Fitting a helical minibinder to an S1 domain

A protein surface that mixes aromatic rings, charged side chains and exposed backbone poses an awkward chemical problem. A binder has to cover the greasy patches while leaving each nearby polar group either a partner or access to water. The target here, an S1 motif domain-containing protein from Spiroplasma, presents such a surface to a 77-residue minibinder.

Target sequence: MLNKGQIINAKVTSIVNYGVFSEVYTEDGELIAKGLIHISELSDFFVRDINSFFAIGDVIEVQVLEFDAPKKQVKLSYKALHPELLKGSENKIQETGDGFSRLEDSIDDSINNN

Starting binder: SYEAMKLKKYVELIKGAEPKSVEEAELTLEELDRIENELTGHMRNGGRYDRALAYKLMPQAQDIIKRIKAKIKELEQ

Predicted complex (target, then binder):
Amino acid sequence: MLNKGQIINAKVTSIVNYGVFSEVYTEDGELIAKGLIHISELSDFFVRDINSFFAIGDVIEVQVLEFDAPKKQVKLSYKALHPELLKGSENKIQETGDGFSRLEDSIDDSINNN
Amino acid sequence: SYEAMKLKKYVELIKGAEPKSVEEAELTLEELDRIENELTGHMRNGGRYDRALAYKLMPQAQDIIKRIKAKIKELEQ
């Protein structure tokens, strides 16, 4: 059961050019829902490379926008929890960004032969 | 407008979608339906430039929708 406005953890299962597919689990490990975090919900600003910031298997904090219980589908927002990613927001809390620096190393395993 | 140019970018990004499950495909279709509705809005109420752009993008979005629906039928076999 997921409620609009709730802050939850979502596990990244796939990254595509238009967003991030994710799964939400209970504390007991049961799958509650699946969702696509569309690229527009990652940031109001330009996102150059989603793969630079997220990796498959990452657990990220997101806000529930809508939950469709019959389909077990959820609409999620990452930017809602990150005021620095919201255009026109006058939120002054921008110095809590230590969490993003953890993702800077995620690209090294992308080297494949052509 | 800025909003119409964002839709152009989204259509370009989602054009290469290759969902690997019915659930991924259905989530992708929900986003395409949203894009289609926004394009219709521009076609009806947009300025001259936005209408022309939406007219060009709508067949592209509809082609992607058809491909994803066919993919769902394949995945359900």

At the outset, the binder's first helix lies against the target's Asn17, Tyr18, His38 and Ile39. Its second helix crosses the strands bearing Phe21, Lys34, Leu36 and Gln73, near the target's Lys71 and Lys75. All structures and binding changes described here are computed predictions, with nothing measured in the lab. Each candidate is compared with the parent sequence, meaning the best design up to that point.

The first candidate changes glutamate 31 to alanine, in the second helix. Put simply, the binder is predicted to stick much more tightly. The glutamate lies against the target's Leu36 and His38, while alanine touches only His38. Elsewhere, binder Lys6 reaches Phe46 and the Asp44 backbone, and binder Tyr10 meets Ser40, although binder Glu30 loses its salt bridge to Lys71. Removing a carboxylate from close quarters may let both helices settle better. Ala31 is carried forward.

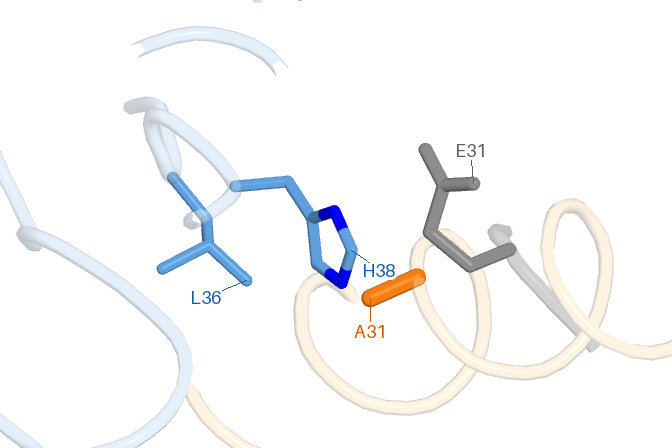
Glutamate 31 to alanine beside target Leu36 and His38, with the old side chain gray, the new one orange and target residues blue. Dashes in these pictures mark polar contacts in a single prediction; the discussion ignores those that don't recur across predictions.

Next come glutamate 23 to tyrosine and isoleucine 35 to histidine, both in the second helix. Predicted binding after these substitutions is weaker. The new histidine hydrogen-bonds to the target's His38, but the tyrosine, though still against target Lys34, cannot keep glutamate's salt bridge to it. The lost charge pairing is a plausible cause, but this candidate cannot separate the two effects.

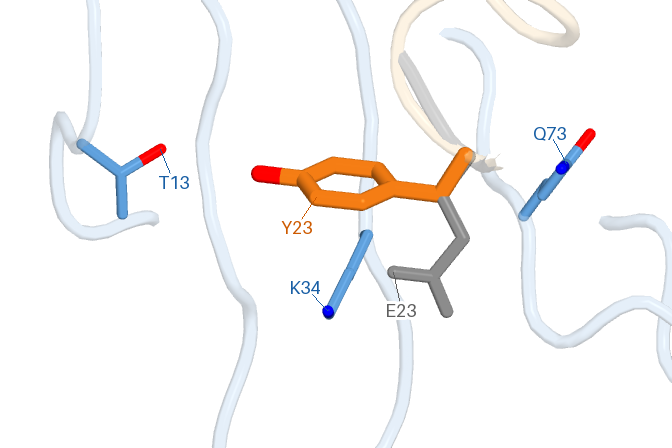
Glutamate 23 to tyrosine, with target Thr13, Lys34 and Gln73.

Changing leucine 13 to isoleucine, in the first helix, computes as strongly negative for binding. Leucine rests against the target's Asn17 and hydrogen-bonds to it through the backbone. Isoleucine touches Asn17 and Tyr18 but lacks that bond. Its branch sits closer to the main chain, which may disturb a snug fit against this target loop.

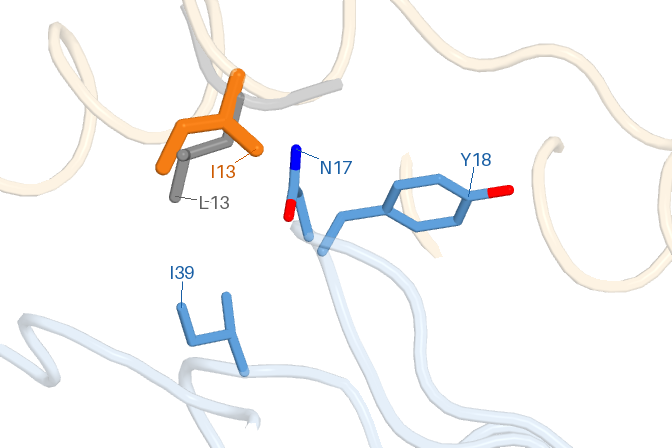
Leucine 13 to isoleucine, with target Asn17, Tyr18 and Ile39.

One position along, the isoleucine 14 to methionine candidate has an estimated affinity higher than that of the parent sequence. Both side chains lie against the target's Tyr18, so the contacts alone do not explain the gain. Methionine's flexible, sulfur-containing chain may simply follow the ring more closely. Met14 is kept.

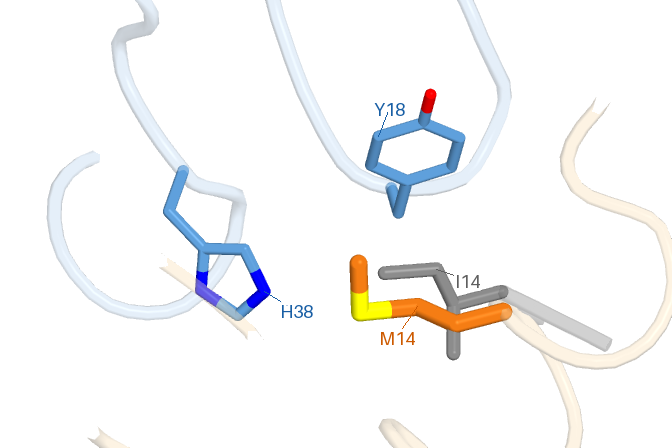
Isoleucine 14 to methionine, with target Tyr18 and His38.

Together, methionine 5 to lysine and tyrosine 10 to methionine are expected to make the binder hold on much less tightly. Position 5 has no consistent target partner in either form, and Met10 meets the same His38, Ile39 and Ser40 as the tyrosine. Binder Lys6 also ends up near the target's like-charged Lys79. Repulsion or the loss of a broad, rigid ring from the first helix could each contribute.

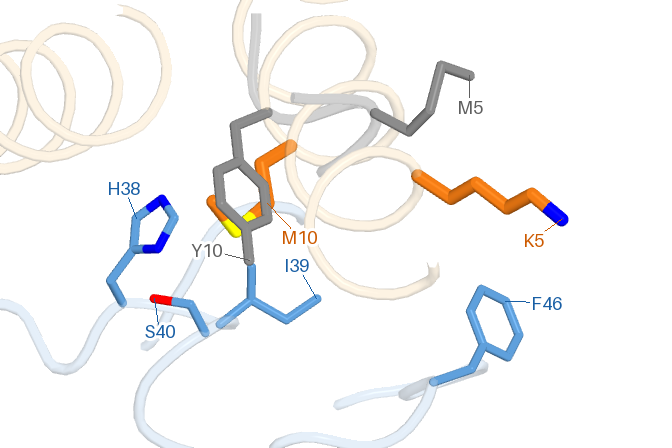
Tyrosine 10 to methionine and methionine 5 to lysine, with target His38, Ile39, Ser40 and Phe46.

After tyrosine 10 to isoleucine and isoleucine 35 to valine, modelled binding is far weaker. Ile10 still reaches the target's His38 and Ile39 but misses Ser40, and Val35 gives up a marginal contact with His38. Binder Tyr2 picks up target Phe45. Both replacements of Tyr10 thus accompany large setbacks, suggesting that its ring matters, though neither is made alone.

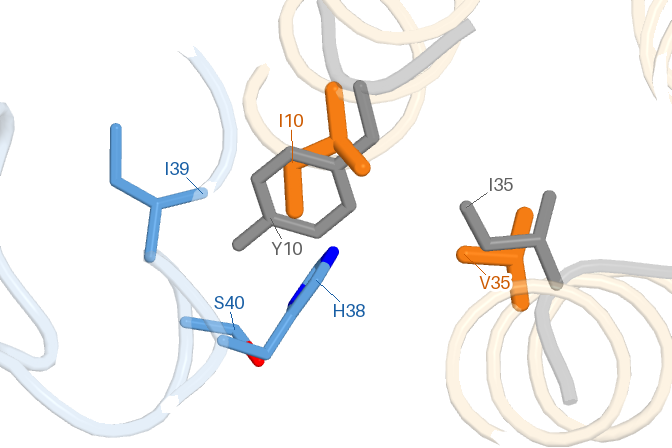
Tyrosine 10 to isoleucine and isoleucine 35 to valine, with target His38, Ile39 and Ser40.

For leucine 27 to glutamate, the computed comparison with the parent sequence is strongly negative for binding. From the second helix, leucine nestles among the target's Phe21, Lys34, Gly35, Leu36 and Gln73. With glutamate, the binder cannot be placed reliably, so its new contacts are unknown. The likely difficulty is the cost of stripping water from a charge in a largely nonpolar spot.

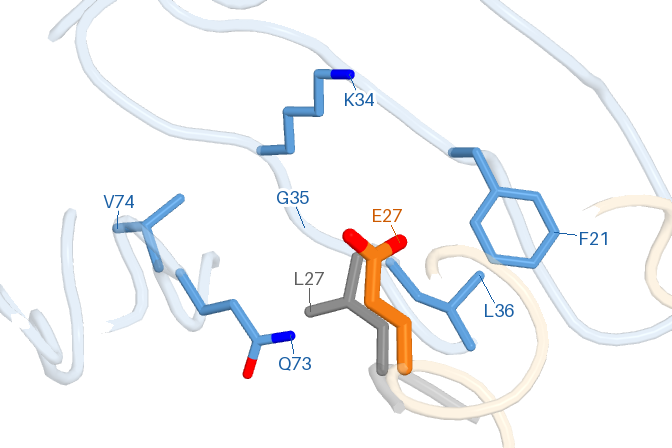
Leucine 27 to glutamate, with target Phe21, Lys34, Gly35, Leu36, Gln73 and Val74.

The arginine 34 to tyrosine candidate's affinity is estimated to be much lower than the parent's. This second-helix arginine has no lasting partner on the target, whereas tyrosine leans on target Ser40. An added contact does not account for the decline, though a stiff ring might be harder to accommodate here than a mobile chain.

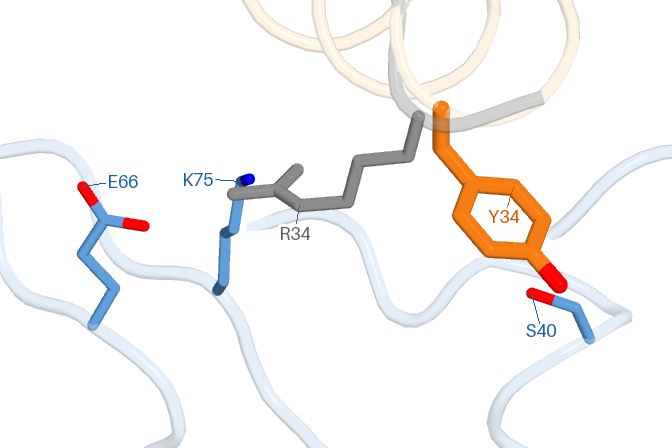
Arginine 34 to tyrosine, with target Ser40, Glu66 and Lys75.

Changing glutamate 23 to aspartate makes the binder stick more tightly in the prediction. In the current parent, glutamate touches the target's Lys34 without forming a salt bridge. Aspartate makes that bridge and hydrogen-bonds to Gln73. Nearby, binder Glu26 pairs with target Lys71, while binder Leu27 loses touch with Lys34. The shorter acid seems to place its charge better among these polar groups, and Asp23 joins the parent sequence.

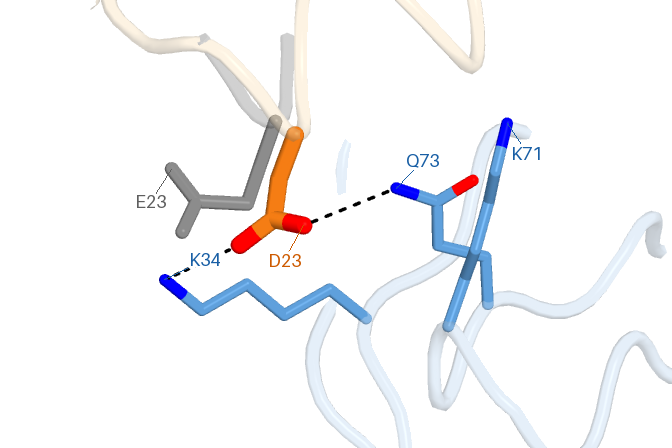
Glutamate 23 to aspartate, with target Lys34, Lys71 and Gln73.

The next candidate combines lysine 9 to tyrosine in the first helix with glutamate 30 to serine in the second. Predicted binding is stronger. Tyr9 preserves lysine's contact with target Phe46 and its hydrogen bond to the Val47 backbone. Ser30 removes a negative charge from beside target Glu66 and hydrogen-bonds to Lys75, which is no longer close to binder Arg34. Relief of repulsion is an appealing explanation, but the credit belongs to the pair, and both are kept.

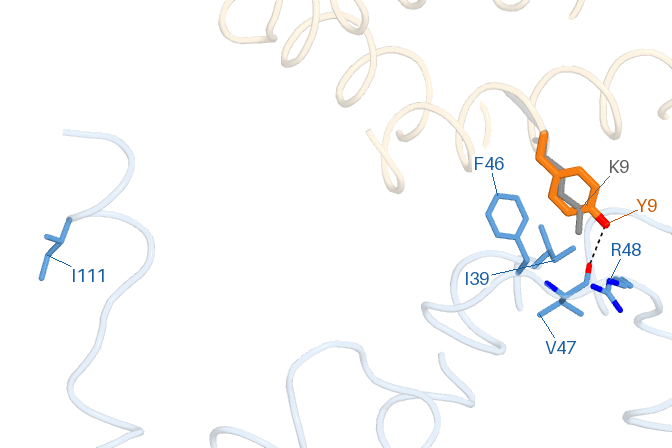
Lysine 9 to tyrosine, with target Ile39, Phe46, Val47 and Arg48.

Set against this parent, tyrosine 2 to arginine with alanine 17 to leucine computes as sharply negative for binding. Near the binder's amino terminus, Tyr2 hydrogen-bonds to the target's Phe46 backbone and rests against Lys87, and arginine does neither. In the loop after the first helix, Leu17 touches target Tyr18 just as alanine does. Either the lost contacts or the extra bulk in the loop could be responsible.

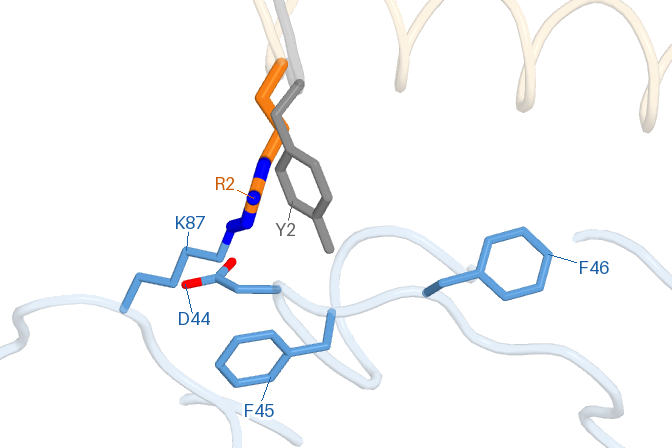
Tyrosine 2 to arginine, with target Asp44, Phe45, Phe46 and Lys87.

With tyrosine 2 to threonine alone, estimated affinity is close to that of the parent sequence. Threonine also loses the hydrogen bond and only grazes target Lys87, so tyrosine's contacts appear dispensable. That shifts suspicion for the previous result toward Leu17, or toward arginine's positive charge near Lys87. The parent keeps Tyr2.

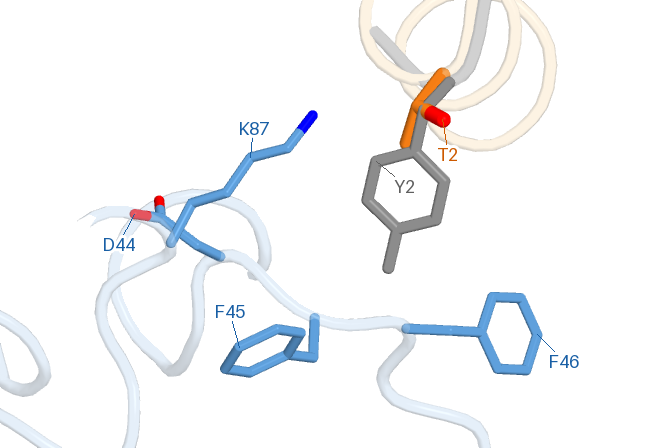
Tyrosine 2 to threonine, with target Asp44, Phe45, Phe46 and Lys87.

Changing tyrosine 9 to glutamine is predicted to leave the binder sticking about as tightly as before. Glutamine maintains both the contact with target Phe46 and the hydrogen bond to the Val47 backbone. An aromatic ring seems optional here, and Tyr9 stays.

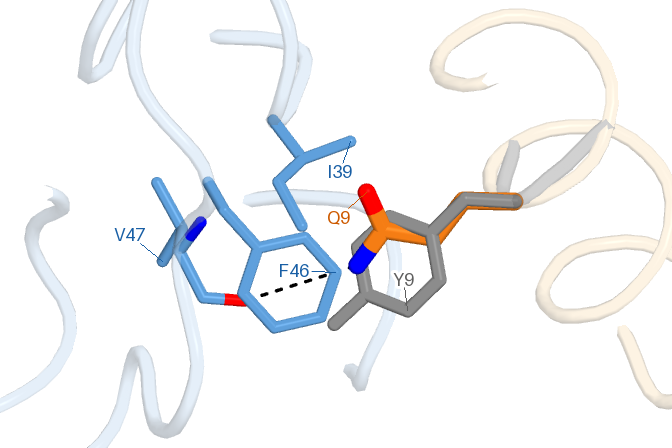
Tyrosine 9 to glutamine near target Ile39, Phe46 and Val47, with the old binder overlaid on the new pose.

Modelled binding after lysine 6 to leucine, in the first helix, is about the same. A hydrogen bond to the target's Asp44 backbone gives way to nonpolar contact with Phe46. The hydrogen bonds from binder Leu13 to Asn17 and from binder Ser30 to Lys75 also disappear. The new packing may offset these losses, or the bonds may be worth little. Lys6 is retained.

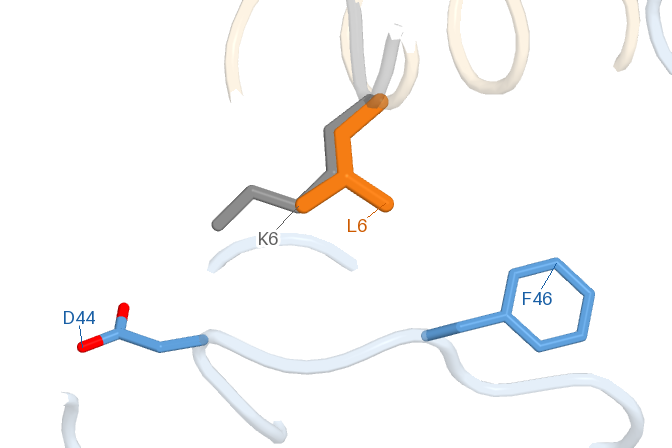
Lysine 6 to leucine near target Asp44 and Phe46, with the old binder overlaid on the new pose.

Tyrosine 9 to phenylalanine computes as essentially flat for binding against the parent sequence. Without the hydroxyl, the hydrogen bond to the target's Val47 backbone goes, while the ring lies against Ile39 as well as Phe46. Contact with Phe46 is common to every residue tried here, and the bond appears expendable. The parent is unchanged.

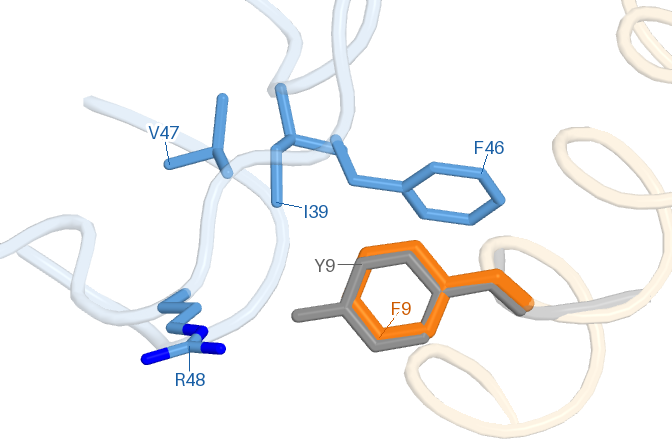
Tyrosine 9 to phenylalanine, with target Ile39, Phe46, Val47 and Arg48.

The lysine 6 to methionine candidate has an estimated affinity near the parent's. Methionine gives up the bond to target Asp44 and merely brushes that residue, Phe45, Phe46 and Leu103. Binder Tyr2 now bonds to the Asp44 backbone and touches Leu103, binder Met5 meets Phe100, and binder Leu13 loses its bond to Asn17. This end of the helix seems to have several comparable arrangements, and the substitution is not adopted.

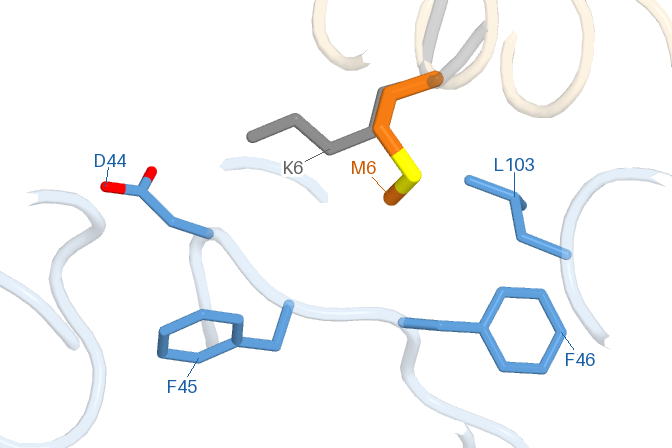
Lysine 6 to methionine near target Asp44, Phe45, Phe46 and Leu103, with the old binder overlaid on the new pose.

Changing aspartate 23 to tyrosine is expected to make the binder stick less tightly. The ring still lies along target Lys34, but the salt bridge and the hydrogen bond to Gln73 are gone. Because tyrosine arrives alone this time, the result supports the earlier inference that this position prefers an acid.

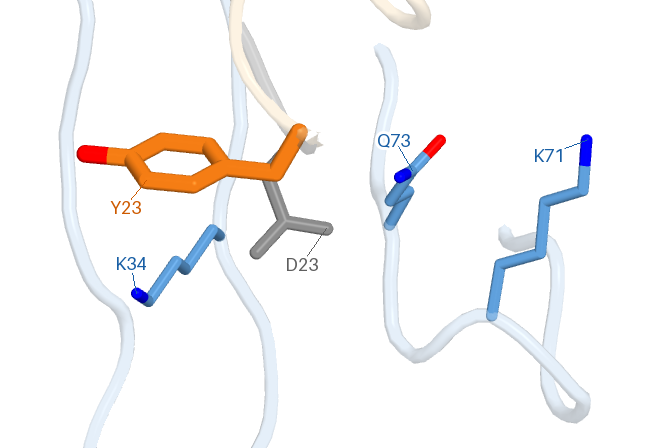
Aspartate 23 to tyrosine, with target Lys34, Lys71 and Gln73.

The best design of the series carries Tyr9, Met14, Asp23, Ser30 and Ala31. Its interface is modelled with confidence, and its predicted binding is far stronger than that of the starting binder.

Final binder: SYEAMKLKYYVELMKGAEPKSVDEAELTLSALDRIENELTGHMRNGGRYDRALAYKLMPQAQDIIKRIKAKIKELEQ

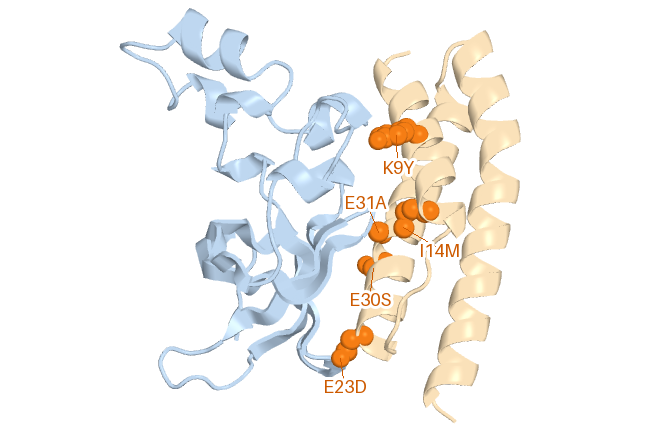
The final complex, with the target pale blue, the binder pale orange and side chains that differ from the start as orange spheres.

For this target, the predictions favor a closely fitted nonpolar center. Binder Leu27 covers the patch around Phe21 and Leu36, binder Leu13 fits against Asn17, and binder Met14 lies on Tyr18 and His38. Tyrosine at position 10 is probably worth keeping too, although the evidence comes from paired substitutions. Position 31, facing target His38, does much better with a small, neutral alanine than with glutamate.

Around that center, the predictions favor matched polar groups, especially a short acid at position 23 for the target's Lys34 and Gln73. Serine at position 30, tested only alongside Tyr9, appears to suit the space near target Glu66 and Lys75. Binder positions 2, 6 and 9 allow some freedom. The choices to avoid in the binder are glutamate at 27 or 31, isoleucine at 13, tyrosine at 23 or 34, and the combination of arginine at 2 with leucine at 17.